Shaping a helical minibinder against cytosolic iron-sulfur assembly component 2A

A surface that mixes charged, polar and oily groups poses a chemical problem. Covering a hydrophobic side chain can pay well, but covering a polar one strips away its water, a cost that a new partner has to repay. The helices and loops of the target, animal cytosolic iron-sulfur assembly component 2A, offer such a mixture to an 81-residue minibinder.

Target sequence: MERVSGLLSRTLNRVLWLSGLFERGAARQPRIMEEKALEVYDLIRTIRDPEKPNTLEELEVVSESCVEVQEINEEDYLVIIRFTPTVPHCSLATLIGLCLRVKLQRCLPFKHKLEIYISEGTHSTEEDINKQINDKERVAAAMENPNLREIVEQCVLEPD

Starting binder: SSAEAEAMAERLRQLVAAVRANIDDDDLFEEFRRVLYDFMDFVARNEVSDDAEELEDEAFQFFIRRLLYKRRRERRRQQQQ

Every structure and every effect on binding described here comes from computation, with no experiment behind it. Each candidate is made from the current lead, the best design so far, and compared with it. Substitutions always belong to the binder. The starting design is the first lead, and the model cannot place it on the target with confidence.

The first candidate, F63Q+L68I, is a poorer predicted binder than the start. In the binder's third helix, it exchanges an aromatic ring for a polar amide and a leucine for its isomer. Neither design docks convincingly, so no contact can explain the difference, and both substitutions are dropped.

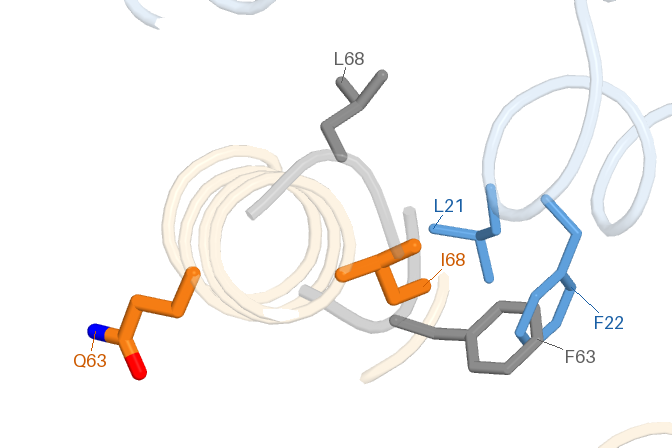
F63Q+L68I near target L21 and F22, with the old binder laid onto the new pose; in the close-ups, old side chains are gray, new ones orange and target residues blue. Here and below, any dashes link polar atoms that lie close in one sampled model; a bond that most other predictions lack is treated as absent in the text.

With R65E+L68Q, computed binding goes down. The pair reverses a charge on the third helix and makes a nearby hydrophobic position polar. The placement stays uncertain, leaving the cause open, and the start remains the lead.

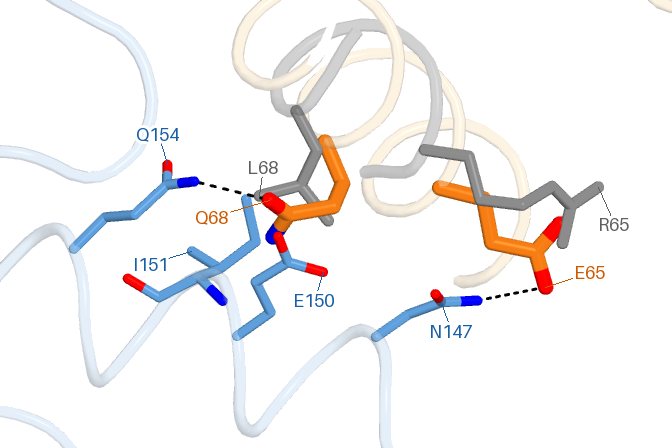
R65E+L68Q, shown with target N147, E150, I151 and Q154.

Y37F+Q61E+R71L is predicted to impair binding. It removes a hydroxyl from the second helix, while the third gains an acid and loses a base. Again there is no reliable complex to interpret, and nothing is kept.

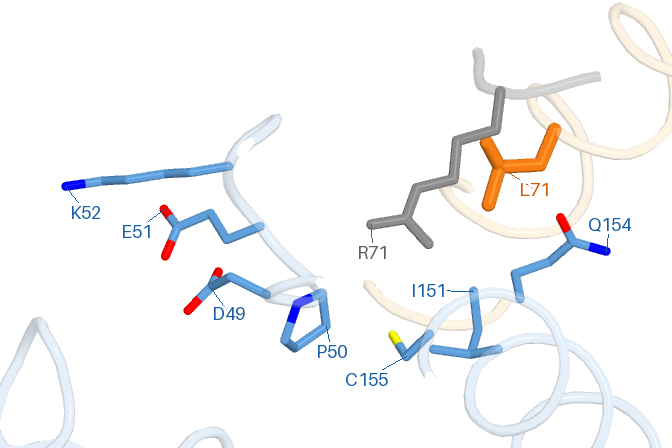
R71L beside target D49 to K52, I151, Q154 and C155.

Next comes I64L+L67V, which is predicted to be harmful. Both third-helix positions stay hydrophobic and change only in branching or size. With the binder's position still unresolved, the loss cannot be traced to packing, and the pair is set aside.

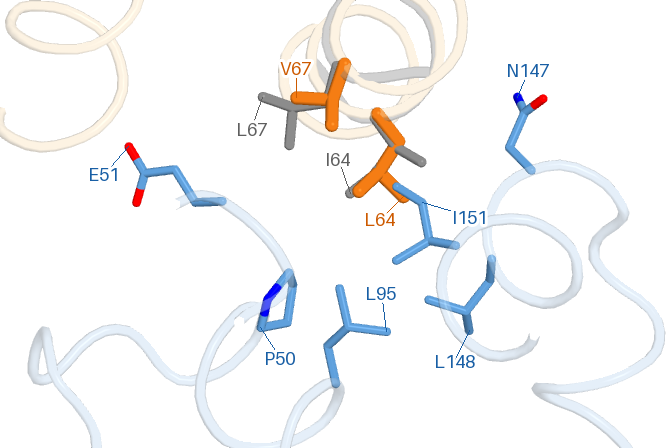
I64L+L67V among target P50, E51, L95, N147, L148 and I151.

A44M+R72K is predicted to improve binding, and the binder now takes up a well-defined position. On the second helix, M44 lies against target C90, D128 and Q132, while K72 on the third finds no consistent partner. Methionine reaches much farther than alanine and bends to fit uneven surfaces, so it plausibly supplies an anchor, although the two substitutions are not tested apart. This candidate becomes the current lead.

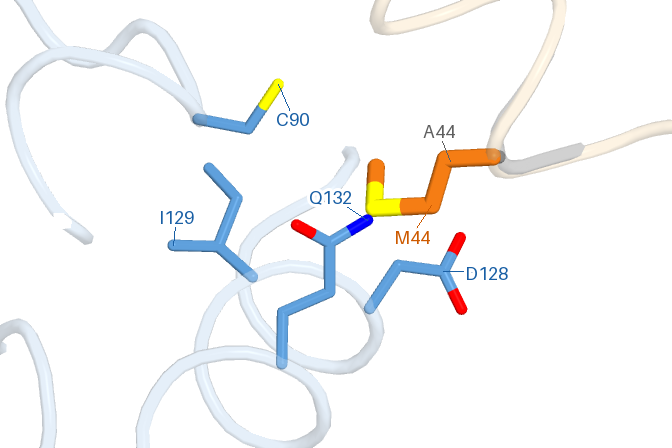
A44M with target C90, D128, I129 and Q132, the old binder laid onto the new pose.

Computed binding falls sharply with F63K+L68Q. In the lead, binder F63 rests on target E51, and binder L68 covers target N147, E150 and I151. Once both are polar, the model no longer settles on an arrangement. A lysine near E51 might seem attractive, but any gain in charge pairing appears too small to offset the loss of two hydrophobic side chains. The lead stays.

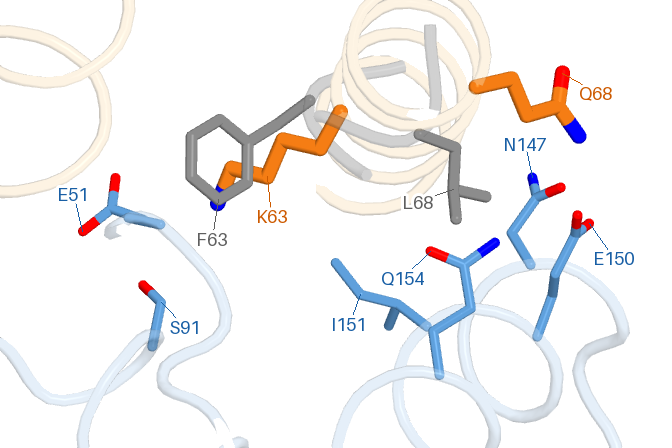
F63K+L68Q laid onto the earlier design's pose, with target E51, S91, N147, E150, I151 and Q154.

Q61M+F63Q+R71M is a far poorer predicted binder. In the lead, binder Q61 hydrogen bonds to target N145, and binder R71 to the backbone of target D49 and P50. Methionine can replace neither bond, and the ring against target E51 goes too. The docking becomes unreliable, with no way to divide the blame among the three, and all are discarded.

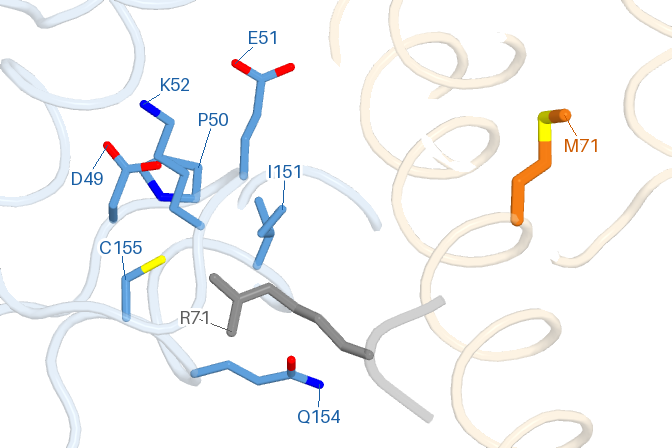
R71M laid onto the earlier design's pose, with target D49 to K52, I151, Q154 and C155.

With L68I alone, computed binding goes up. The isoleucine keeps the leucine's contacts with target E150 and I151 but loses N147. Nearby, binder R71 comes to lie against target Q154, and binder L67 leaves target I151. These shifts do not clearly explain the gain, though the different branching may fit the target helix better. L68I is carried forward. It was also part of the first candidate, a reminder that a group's result says little about each member.

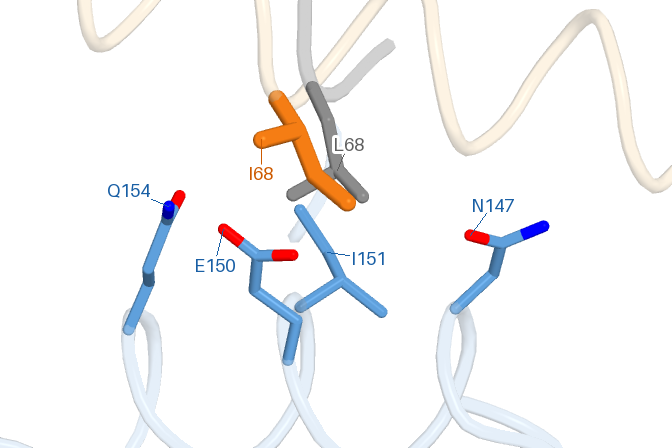
L68I facing target N147, E150, I151 and Q154.

L36Y+E53R+F63W is predicted to be helpful. On the second helix, L36 had no lasting contact, whereas Y36 presses on target S91 and hydrogen bonds to it. Where F63 met only target E51, W63 also reaches S91 and L95 and hydrogen bonds to E51. Position 53 stays off the interface. Binder L67 gains target P50, while binder Y37 loses target L92. The two aromatics are the likely contributors, since each combines a broad face with a polar group, which suits this mixed patch. All three substitutions enter the lead.

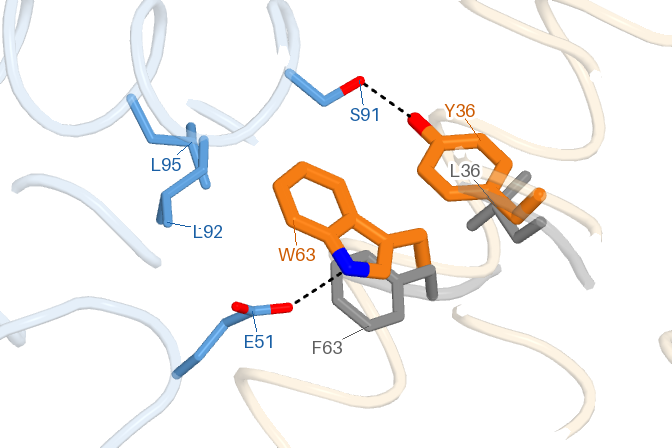
L36Y+F63W around target E51, S91, L92 and L95.

I23P+Q78R makes a better predicted binder. Position 23 sits in a binder loop and engages the target neither before nor after. Late in the third helix, R78 just brushes target P53 and D160, where the glutamine had no regular partner. Proline may stiffen the loop, and arginine may be drawn to the acidic D160, but such faint contacts settle little. Both are retained.

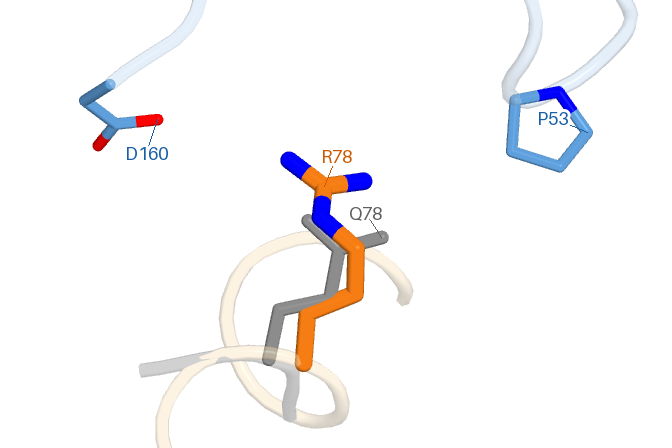
Q78R near target P53 and D160.

Computed binding rises with R45A+Q61D+R65I. Binder R45 only grazed target T125 and D128, and the alanine still grazes T125. D61 keeps the hydrogen bond to target N145 but gives up the one to N147. I65 still leans on target N147, without the arginine's hydrogen bond to it or salt bridge to E150. Elsewhere, binder Y37, D41 and I68 gain packing on target S91, H89 and N147 respectively, while binder W63 lets go of target E51. Exposed polar pairs often earn little because water competes for them, so closer packing may outweigh their loss. The trio joins the lead.

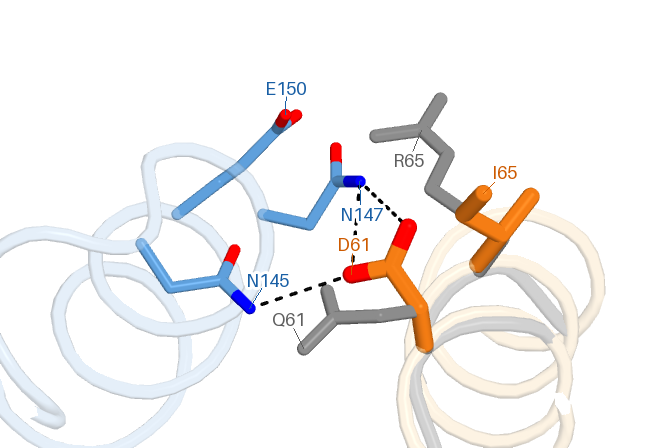
Q61D+R65I with target N145, N147 and E150.

R33Y+M40I+D41I, all on the second helix, is predicted to impair binding severely. Binder R33 had formed a salt bridge with target E51, and M40 had lightly touched target C90 and S91. Binder D41 had hydrogen bonded to target H89, H123 and the backbone of C90. Isoleucine can make none of those bonds, and the complex loses its defined geometry. An aspartate with several partners is probably harder to spare than an exposed charge, though the three changes are not separated. The lead is unchanged.

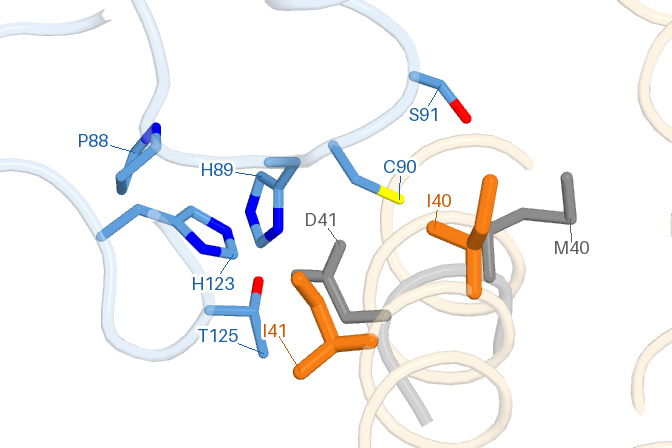
M40I+D41I laid onto the earlier design's pose, with target P88 to S91, H123 and T125.

For F29Y+E56A, computed binding goes up. Y29, on the second helix, just reaches target E51, which the phenylalanine did not reliably do. Position 56 makes no sustained contact in either form, and binder L67 regains target I151. Alanine may steady the third helix, and removing an acid may ease the approach to a site with several acids, but the contacts offer little explanation. This becomes the current lead.

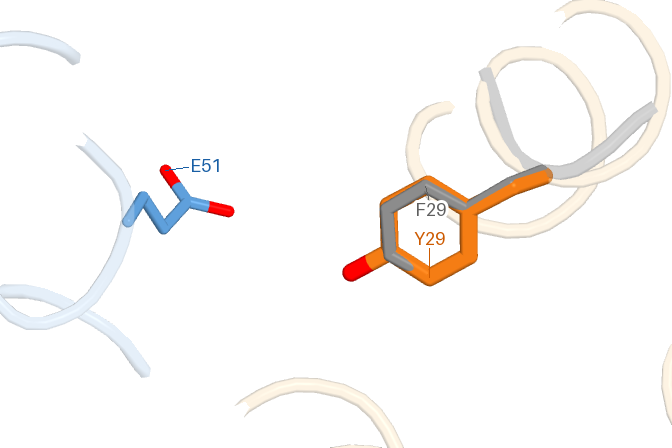
F29Y beside target E51.

M40H+W63H is predicted to be very harmful. Binder W63 had spread across target S91, L92 and L95, while the smaller, more polar histidine only skims E51 and S91. Binder H40 and F60 now pack against target S91, but binder Y37 loses that residue and binder M44 loses target D128. Uncovering the two leucines seems the likeliest cost, although H40 may share the responsibility. Neither substitution is kept.

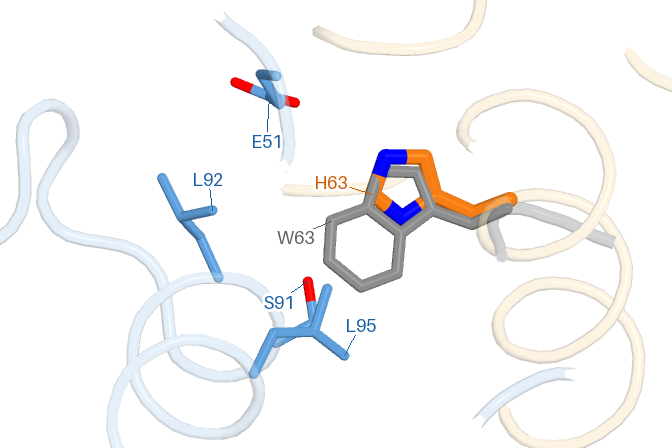
W63H with target E51, S91, L92 and L95.

M44E+W63F is a poorer predicted binder. Binder E44 keeps the methionine's contact with target C90 and hydrogen bonds to Q132, but no longer packs on D128, whose charge it shares. F63 makes only glancing contact with target E51 and L95. The new hydrogen bond apparently cannot make up for thinner packing, so the lead keeps M44 and W63.

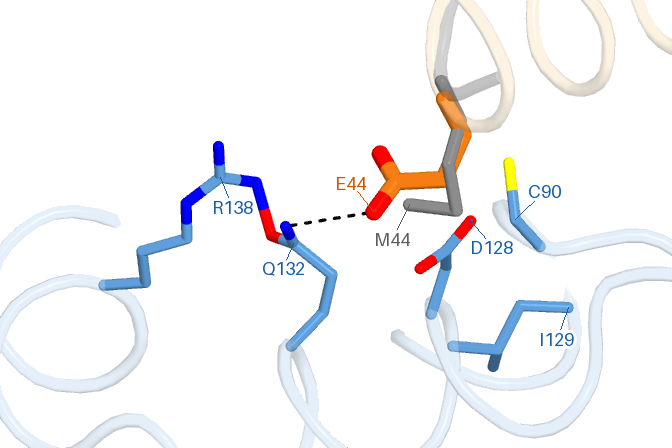
M44E among target C90, D128, I129, Q132 and R138.

With Y29H+I64W+R78I, computed binding drops steeply. Binder I64 had nestled among target N147, L148 and I151; tryptophan keeps I151 and reaches L95 but loses the other two. Binder W63 and L67 lose target L92 and I151 respectively, although binder Y37 gains L92. H29 no longer touches target E51, I78 forfeits the salt bridge that R78 by now makes with target D160, and binder R75 ends up near the like-charged target R48. The bulky ring may be displacing its neighbors, with the lost charge pair adding to the cost. The candidate is dropped.

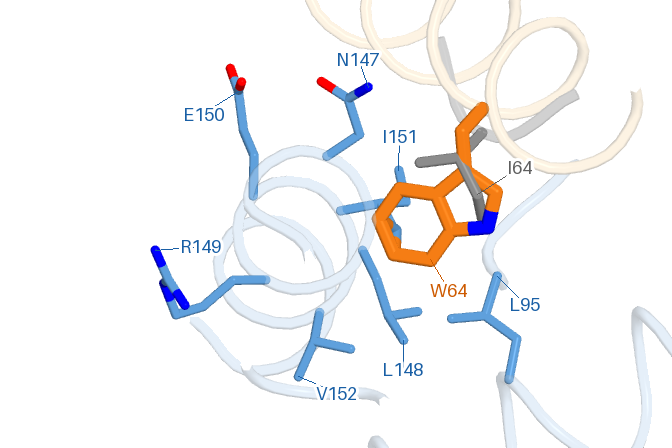
I64W against target L95 and N147 to V152.

The best design overall is therefore the lead reached with F29Y+E56A, a far better predicted binder than the start, with a confidently modelled interface. It carries I23P+F29Y+L36Y+A44M+R45A+E53R+E56A+Q61D+F63W+R65I+L68I+R72K+Q78R.

Final binder: SSAEAEAMAERLRQLVAAVRANPDDDDLYEEFRRVYYDFMDFVMANEVSDDARELADEAFDFWIIRLIYKRKRERRRRQQQ

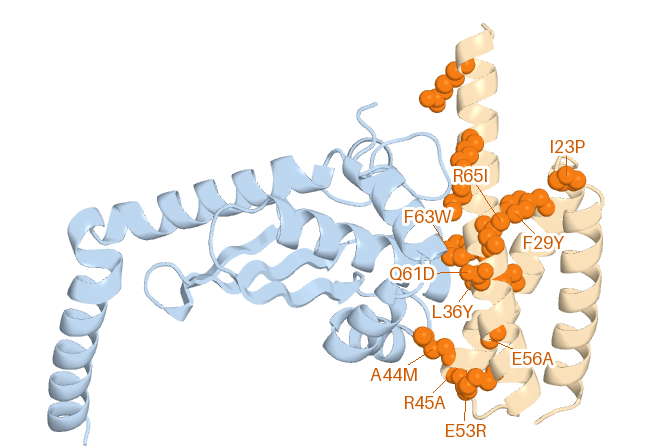
The final complex, with the target pale blue, the binder pale orange and side chains that differ from the start as orange spheres.

For this target, the predictions favor a hydrophobic center on the binder's third helix. Position 63 suits a large aromatic, with tryptophan covering target S91, L92 and L95. Medium aliphatic side chains at binder 64, 65, 67 and 68, joined by F60, line the target helix from N147 to I151, with L67 also reaching target P50 and E51. The preference for isoleucine over leucine at 68 is the only one tested alone.

On the second helix, they favor tyrosines at 36 and 37 around target S91, a flexible methionine at 44 against target C90 and D128, and an aspartate at 41 bonding to target H89 and the C90 backbone. Around the edge, binder D61 and R71 hydrogen bond to target N145 and Q154. Basic side chains answer the target's acids: binder R33 pairs with E51, K72 with E150, and R75 and R78 with D160.

What to avoid is less certain, because those substitutions all come in groups. The predictions point away from a smaller or more polar residue at binder position 63, a polar one at 68, a bulky ring at 64 and an acid at 44, and from nonpolar replacements for the binder's D41, R71 and R78.